# Recognition of ribosomal protein uL30 by a nanobody

The starting design was a nanobody modelled against the N-terminal stretch and neighbouring strands of large ribosomal subunit protein uL30.

Target sequence: MTEDAVARPIRATWRKSAIGYSEDMKATVASLGFRKLNQTRDLPDTPAVRGMLKKVDFLVAVDGEPWQPPTRSRYKIPRTRSKKKHTRGR

Starting nanobody: QVQLQESGGGSVQAGGSLTLSCAASGYTDDILAMGWFRQAPGKENEGVAAIWIEFNEPTYADSVKGRFTISRDNAKDTVYLRMNSLKPEDTAIYYCASLLPGTRYWSDADYWGQGTQVTVSS

Co-folded model of the target and the binder:
Amino acid sequence: MTEDAVARPIRATWRKSAIGYSEDMKATVASLGFRKLNQTRDLPDTPAVRGMLKKVDFLVAVDGEPWQPPTRSRYKIPRTRSKKKHTRGR
Amino acid sequence: QVQLQESGGGSVQAGGSLTLSCAASGYTDDILAMGWFRQAPGKENEGVAAIWIEFNEPTYADSVKGRFTISRDNAKDTVYLRMNSLKPEDTAIYYCASLLPGTRYWSDADYWGQGTQVTVSS
């Protein structure tokens, strides 16, 4: 079969709560069909879906792509250096 | 299980139109997407169009954009491929396929129909 000329599935997982974020961000997570944290969904790999995923890339991870949750370094609140742990679950 | 049945194939002259149907039956609640693929003599199977059910979002191969339209009937588990401005190059066996959750590639699609012949003569 030739490489797919139509959208293939991509898997995405809702890793971080949208509490404290804009209503637009909450609506975007809902529009992607997520109902609860840590839910994984199969989504079409289209520009529209990719745009939504990019808008909420700090909340939703795409399987097989690097994901870094948002962190804010501040000079007076040193970030605890984390070691590798089996429970990083994101 | 899901069963897929295509219909609507046939012969038409270049510039003509056909509409293919794919009826899904059985355990259809979890279908993510349904798609049309085709295989012409001497060529690899290729994707033509697909529609993602929850999003009602169609996608198309570049070779058929503007000529083909995929749609579905909300009241039925049926997907349609309306083919306009047909060319001899569109001659192929057209297959319906469906994806279930967890499948990552259309080449591994969970269910396939038996295929329907479309022949476009000049």
């Amino acid at each position: 079969m030739t490489e797919d000329a139509v959208a293939r599935p991509i898997r995405a997982t809702w890793r971080k709560s949208a509490i404290g974020y804009s209503e637009d961000m909450k609506a975007t997570v809902a529009s992607l069909g997520f109902r609860k944290l840590n839910q994984t969904r199969d989504l079409p790999d289209t520009p529209a879906v990719r745009g939504m995923l990019k808008k909420v890339d700090f909340l939703v991870a795409v399987d097989g792509e690097p994901w870094q949750p948002p962190t804010r370094s501040r000079y007076k609140i040193p970030r605890t250096r984390s070691k590798k742990k089996h429970t990083r679950g994101r | 299980q899901v069963q897929l049945q295509e219909s609507g194939g046939g012969s038409v002259q270049a510039g003509g139109s056909l509409t293919l149907s794919c009826a899904a039956s059985g355990y259809t609640d979890d279908i993510l997407a349904m798609g049309w693929f085709r295989q012409a003599p001497g060529k690899e199977n290729e994707g033509v169009a697909a529609i993602w059910i929850e999003f009602n979002e169609p996608t198309y191969a570049d070779s058929v954009k503007g000529r083909f339209t995929i749609s579905r009937d909300n009241a039925k588990d049926t997907v349609y491929l309306r083919m306009n401005s047909l060319k001899p190059e569109d001659t192929a066996i057209y297959y319906c396929a469906s994806l279930l959750p967890g499948t990552r590639y259309w080449s591994d699609a969970d269910y396939w129909g038996q295929g329907t012949q479309v022949t476009v003569s000049s």

All structures were generated by modelling, and all effects on binding were predicted from them rather than measured. Numbering runs sequentially along each chain, not by an antibody scheme.

The nanobody's CDR2 loop laid Trp52 and Phe55 across a largely nonpolar patch that included target Pro9, Leu43 and Pro44, while Trp106 of CDR3 rested on target Val6. Salt bridges joined binder Glu54 to target Arg41 and binder Arg104 to target Asp63. Each trial made replacements in the baseline, the best nanobody up to that point.

## Trial 1

Isoleucine was put in place of both Leu32 (CDR1) and Thr59 (CDR2), leucine in place of Phe55, and aspartate in place of Tyr105 (CDR3). Binder Leu32 had touched target Asp42, Thr59 target Ala7, and Phe55 target Leu32, Leu43 and Pro44; Tyr105 had grazed target Arg8 and Pro9.

The predicted loss was large. No reliable binding geometry emerged, so contacts could not identify the cause.

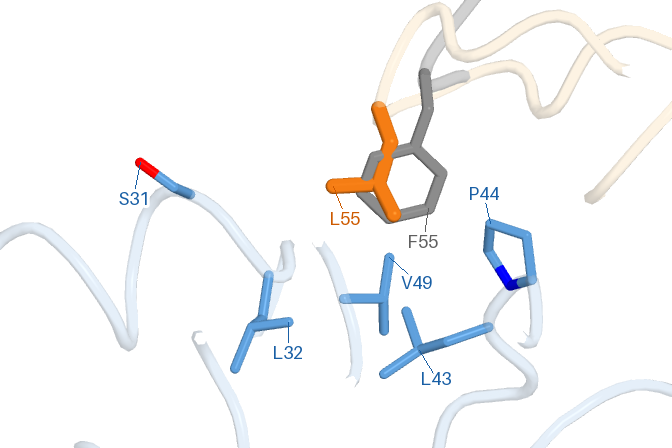
Leucine in place of Phe55 near target Leu32, Leu43 and Pro44, with the old side chain gray, the new one orange and target residues blue. In every panel, a dashed line is a polar contact in that particular model; the text follows the consensus of the predictions, so the two can differ.

## Trial 2

This variant had valine in place of Thr59, which hydrogen-bonded to the target's Ala7 backbone, and lysine in place of both the salt-bridging Arg104 and the lightly engaged Tyr105.

The modelled interaction was essentially unchanged, and the baseline stayed. Val59 lay against target Val6 and Ala7, the lysines only brushed the surface, and hydrogen bonds to target Thr2 and Thr46 disappeared. The bridge to target Asp63 therefore seemed dispensable.

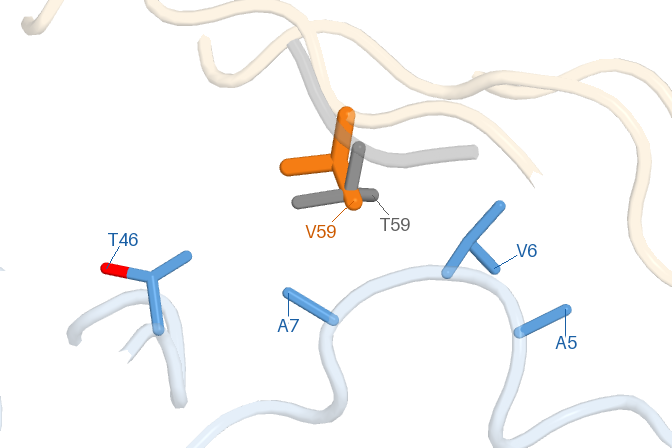
Valine in place of Thr59, beside target Val6, Ala7 and Thr46.

## Trial 3

The sole replacement was phenylalanine in place of Trp52, which had covered target Arg8, Pro9, Leu43 and Pro44.

The calculation favored it, and it became the baseline. Phe52 met target Ala7, Arg8, Pro9 and Pro44, while binder Leu32 reached target Pro9 and Tyr105 settled against target Arg8. The smaller ring may have let neighbouring loops fit more closely.

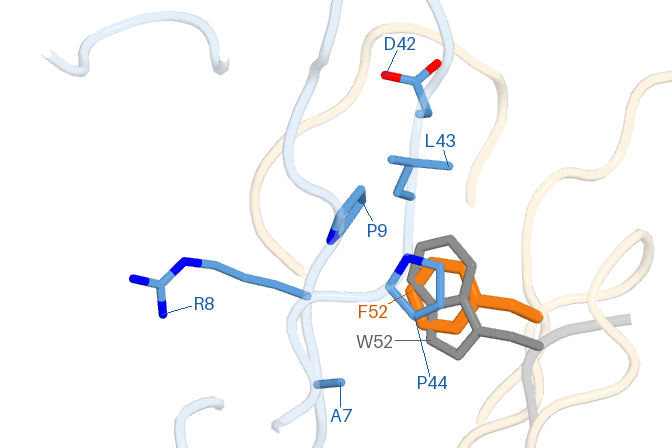
Phenylalanine in place of Trp52, among target Ala7, Arg8, Pro9 and Pro44.

## Trial 4

Asparagine went in place of Asp30 (CDR1), which lacked a steady contact. CDR3 received phenylalanine in place of Arg104, arginine in place of Tyr105 and isoleucine in place of Ser107, whose target partners had been Asp63, Arg8 and Glu3, respectively.

The variant was predicted to bind more tightly, and all four replacements were kept. Phe104 lay over target Pro9, Ile10, Arg11 and Asp42, its backbone hydrogen-bonding to target Arg8. Arg105 touched target Glu3, and Ile107 target Met1 and Glu3. Added nonpolar packing plausibly helped, though no replacement was isolated.

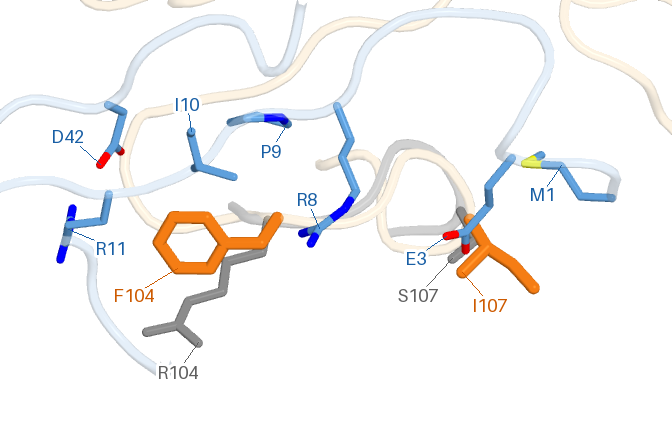
Phenylalanine in place of Arg104 and isoleucine in place of Ser107, with target Met1, Glu3, Pro9 and Arg11.

## Trial 5

Methionine in place of Ala50 (CDR2) and isoleucine in place of Trp106 altered two neighbours of target Val6. Lysine went in place of both Glu54, the partner of target Arg41, and Phe104, over target Pro9.

The calculation strongly disfavored the set and found no dependable pose. Crowding near target Val6, repulsion from target Arg41 and the loss of aromatic rings were all possible causes.

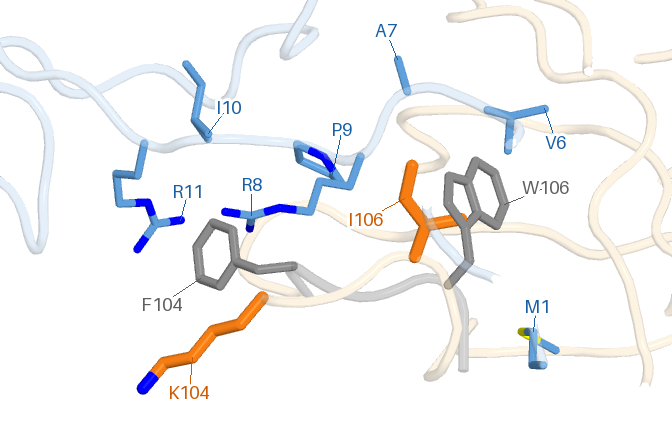
Isoleucine in place of Trp106 and lysine in place of Phe104, laid onto the earlier pose near target Val6 and Pro9.

## Trial 6

The replacements were glycine in place of Ala50, arginine in place of Phe55, lysine in place of Gly102 and leucine in place of Phe104. Gly102, in CDR3, had made a backbone hydrogen bond to target Asp42; the others had touched target Val6, Leu43 and Pro9, respectively.

A large predicted loss followed, with no settled pose. Bringing a charge onto the nonpolar patch may have contributed.

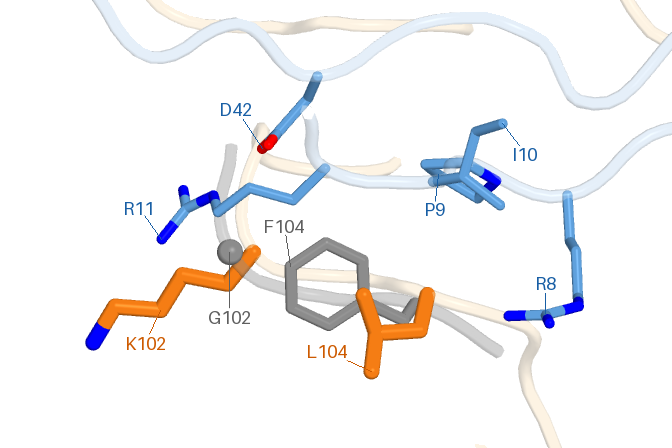
Leucine in place of Phe104 and lysine in place of Gly102, overlaid on the earlier pose near target Pro9 and Asp42.

## Trial 7

Alanine in place of Glu57 (CDR2), which hydrogen-bonded to target Thr46, accompanied glycine in place of Asn56 (CDR2) and asparagine in place of Asp108 (CDR3), both without steady contacts.

The modelled interaction got stronger, and this variant became the baseline. Ala57 met target Pro44, Phe52 reached target Leu43, and Phe55 target Val49. Framework Gly47 gained a backbone hydrogen bond with target Thr2, although Phe104 left target Asp42. Gly56 and Asn108 made no lasting contact. Smaller residues perhaps let CDR2 settle closer, but the individual contributions remained unresolved.

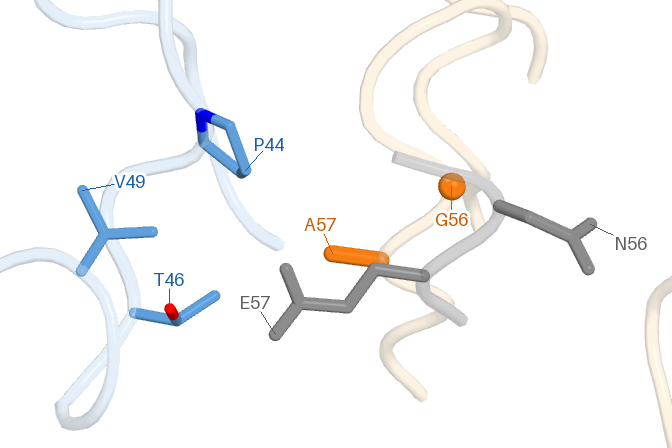
Alanine in place of Glu57 and glycine in place of Asn56, near target Pro44, Thr46 and Val49.

## Trial 8

Aspartate was tried in place of Phe104, which rested on target Pro9 and Arg11.

The variant was predicted to bind more weakly. Asp104 only skimmed target Arg8 and Pro9, while Phe55 lost target Leu32 and Ala57 lost target Pro44. Despite the nearby arginines, this site apparently preferred a broad packing surface to a negative charge.

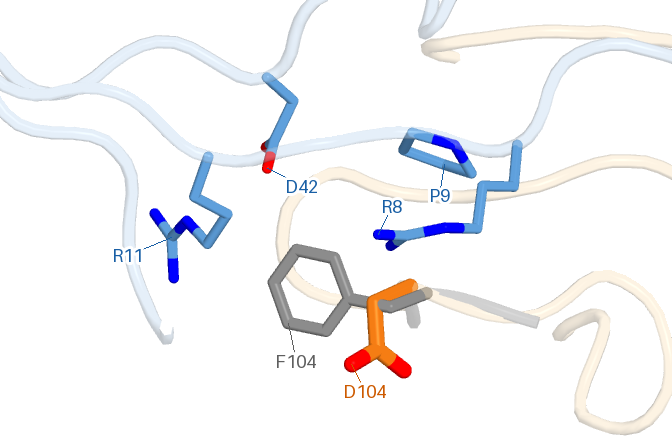
Aspartate in place of Phe104, beside target Arg8, Pro9 and Arg11.

## Trial 9

Leucine went in place of both Phe52, on the nonpolar patch, and Ile107, against target Met1 and Glu3. Glutamine went in place of Trp106, which had touched target Val6 and Arg8 and hydrogen-bonded to target Glu3 and Ala7.

The modelled interaction got much weaker, and the pose became uncertain. Removing two flat aromatic surfaces together was a plausible cause.

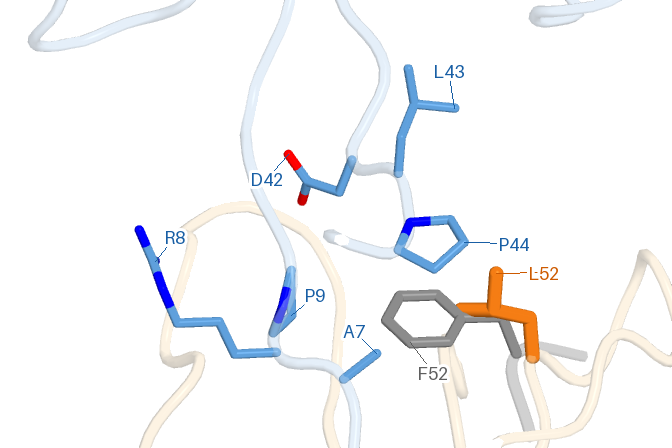
Leucine in place of Phe52, laid onto the earlier pose among target Ala7, Pro9, Leu43 and Pro44.

## Trial 10

This trial put glutamate in place of Ala57, arginine in place of both Phe104 and Ile107, and tyrosine in place of Arg105. Ala57 had touched target Pro44, Phe104 target Pro9 and Arg11, and Ile107 target Met1 and Glu3; Arg105 had grazed target Glu3.

The result was a predicted loss. Arg107 formed a salt bridge with target Glu3 and Tyr105 met target Arg8, but Glu57 and Arg104 scarcely engaged. The new ion pair apparently could not repay the lost nonpolar packing.

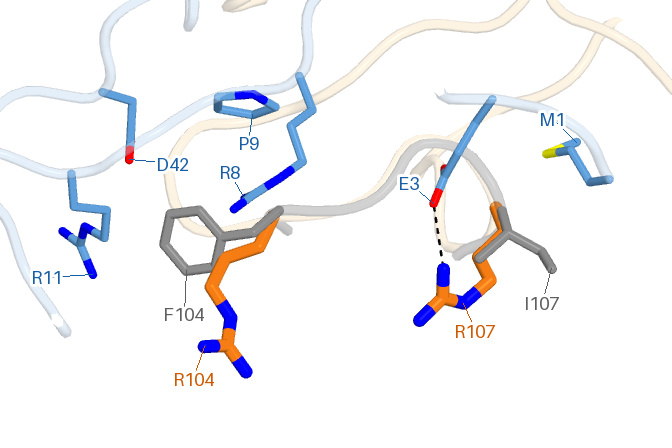
Arginine in place of both Phe104 and Ile107, with target Met1, Glu3, Arg8 and Pro9.

## Trial 11

Asparagine was placed in CDR1 in place of Leu32, which lay against target Pro9 and Asp42.

This single replacement was strongly disfavored, leaving no trustworthy pose. Because the two side chains are similar in size, leucine's nonpolar character probably mattered, either against the target or in supporting the binder's loops.

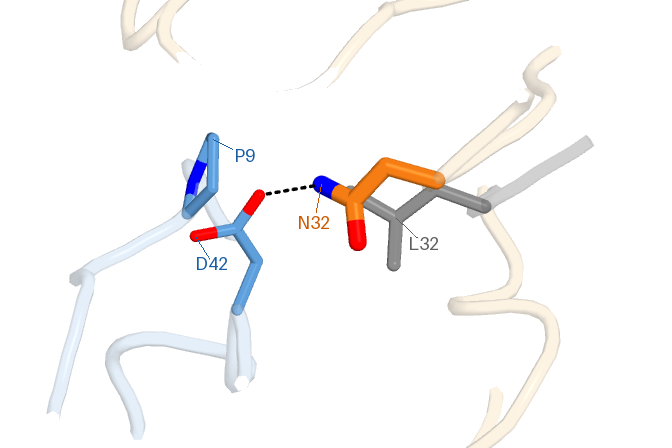
Asparagine in place of binder Leu32, beside target Pro9 and Asp42.

## Trial 12

Tryptophan in place of Phe52 and isoleucine in place of Leu99 (CDR3) changed two neighbours of target Pro9. Valine went in place of Gly102, the backbone partner of target Asp42.

Predicted binding fell steeply, and no clear pose remained. Tryptophan had been accommodated in the starting design, so the two β-branched residues may have disturbed CDR3, though this was not tested separately.

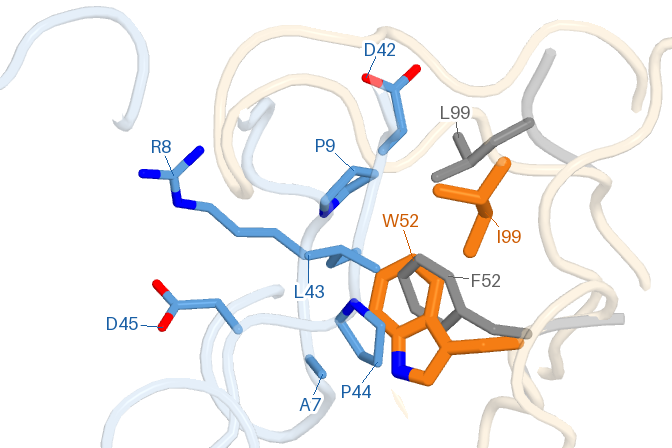
Tryptophan in place of Phe52 and isoleucine in place of Leu99, overlaid on the earlier pose near target Pro9 and Pro44.

## Trial 13

CDR3 received leucine in place of Thr103, tryptophan in place of Phe104 and tyrosine in place of Arg105. Phe104 had covered target Pro9 and Arg11, while its neighbours made only glancing contacts.

The calculation heavily disfavored the variant and could not place it reliably. The added bulk may have been too much for this stretch of loop.

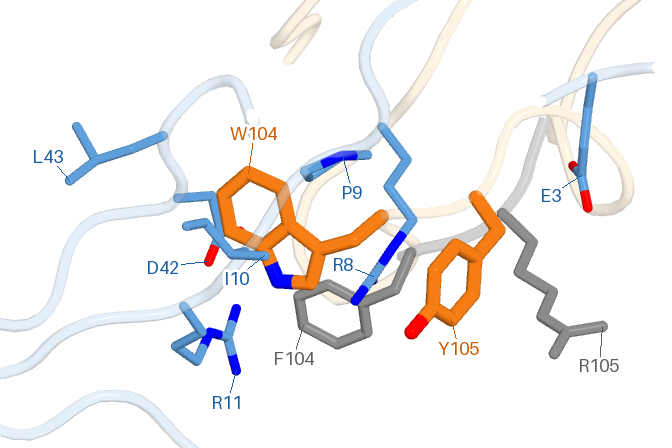
Tryptophan in place of Phe104 and tyrosine in place of Arg105, laid onto the earlier pose near target Glu3, Pro9 and Arg11.

## Trial 14

Glutamate in place of Asp29, a CDR1 residue without steady contact, joined threonine in place of Phe104 and tyrosine in place of both Arg105 and Trp106. That CDR3 segment had run along target Glu3, Val6 to Pro9, and Arg11.

The variant was predicted to bind far more weakly, with no convincing pose. Loss of the Phe104 ring and of tryptophan's hydrogen bond to target Ala7 could both have contributed.

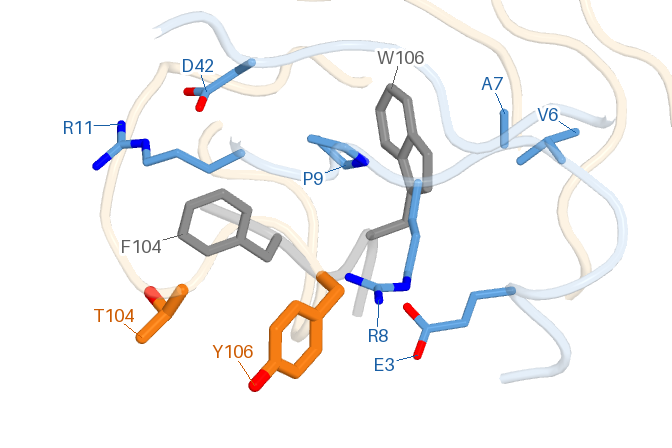
Tyrosine in place of Trp106 and threonine in place of Phe104, overlaid on the earlier pose near target Val6, Ala7 and Pro9.

## Trial 15

Asparagine went in place of Glu54, tyrosine in place of Thr59, and lysine in place of both Leu99 and Arg105. Their respective target partners had been Arg41, Ala7, Pro9 and, faintly, Glu3.

The modelled interaction weakened greatly, and its geometry was unresolved. A missing salt bridge, bulk beside target Ala7 or charge beside target Pro9 might each have been responsible.

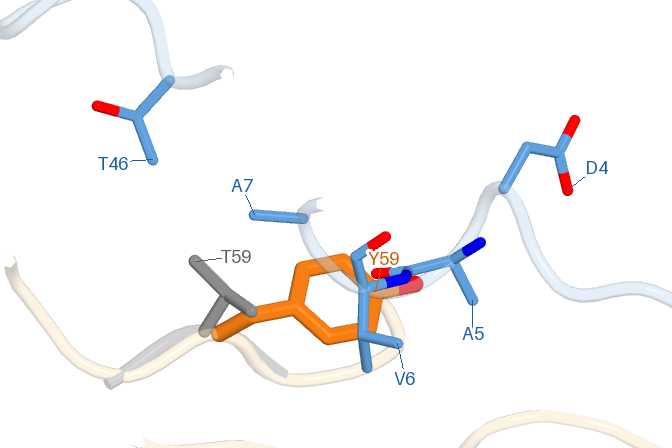
Tyrosine in place of Thr59, laid onto the earlier pose near target Val6, Ala7 and Thr46.

## Trial 16

Serine was put in place of both Asp29 and Ile107, arginine in place of Phe104, and tyrosine in place of Arg105. The firm contacts had been those of Phe104, with target Pro9 and Arg11, and Ile107, with target Met1 and Glu3.

A large predicted loss resulted. Tyr105 met target Glu3 and Arg8, and Ser29 stayed unengaged. Ser107 kept the backbone hydrogen bond to target Glu3 but lost isoleucine's packing, and Arg104 sat close to target Arg8. Repulsion between the arginines probably compounded the loss of nonpolar contact.

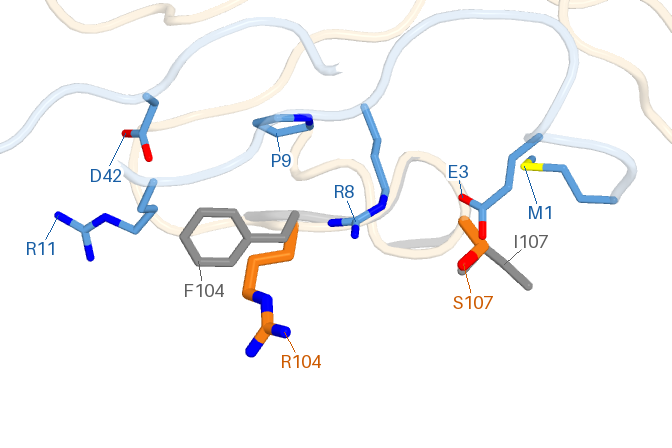
Arginine in place of Phe104 and serine in place of Ile107, with target Met1, Glu3 and Arg8.

## Trial 17

This variant carried isoleucine in place of Phe52, glutamate in place of Thr59 and threonine in place of Arg105. The old residues had, respectively, covered the nonpolar patch, hydrogen-bonded to target Ala7 and brushed target Glu3.

It was strongly disfavored by the calculation, and no reliable pose was found. The lost ring and the charge near target Ala7 were plausible but inseparable causes.

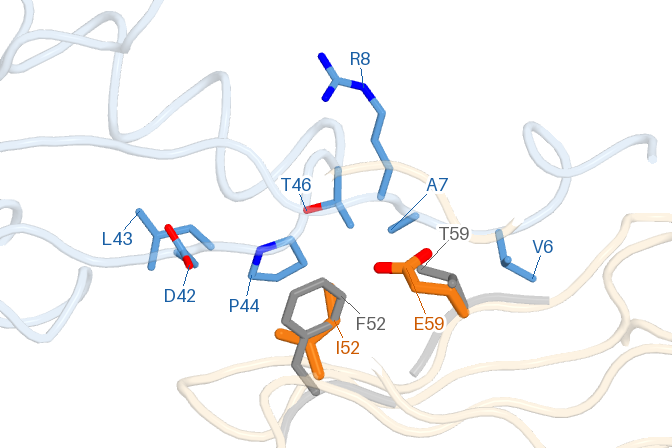
Isoleucine in place of Phe52 and glutamate in place of Thr59, overlaid on the earlier pose near target Ala7, Leu43 and Pro44.

## The resulting design and the target's preferences

The best design came from trial 7 and was predicted to bind far more tightly than the starting nanobody, through a confidently modelled interface. It had acquired Asn30, Phe52, Gly56, Ala57, Phe104, Arg105, Ile107 and Asn108.

Final nanobody: QVQLQESGGGSVQAGGSLTLSCAASGYTDNILAMGWFRQAPGKENEGVAAIFIEFGAPTYADSVKGRFTISRDNAKDTVYLRMNSLKPEDTAIYYCASLLPGTFRWINADYWGQGTQVTVSS

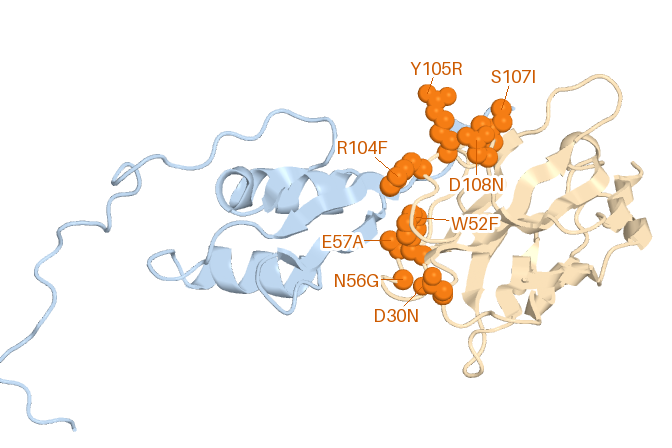
The final complex, with the target pale blue, the binder pale orange and side chains that differ from the start as orange spheres.

The predictions favored surrounding target Pro9 with nonpolar side chains: binder Leu32, Phe52, Leu99 and Phe104. Single replacements gave the clearest evidence, with leucine preferred to asparagine at 32, phenylalanine to tryptophan at 52, and phenylalanine to aspartate at 104. Aromatic Phe55 and small Ala57 extended this surface over target Pro44.

Along the target's N-terminal stretch, the favored design used the nonpolar surfaces of binder Ala50, Trp106 and Ile107, with framework Phe37 and Trp112 against target Met1. Hydrogen bonds ran from Thr59 and Trp106 to the target's Ala7 backbone and from Gly102 to target Asp42, and Glu54 paired with target Arg41. These preferences were less certain, since none of those positions was varied alone.

The predictions argued against trading this packing for polar or charged side chains, particularly at binder positions 32 and 104, even with an opposite charge nearby. Every combination that removed the ring at 52 or 55, replaced Trp106, or enlarged Gly102 was also strongly disfavored.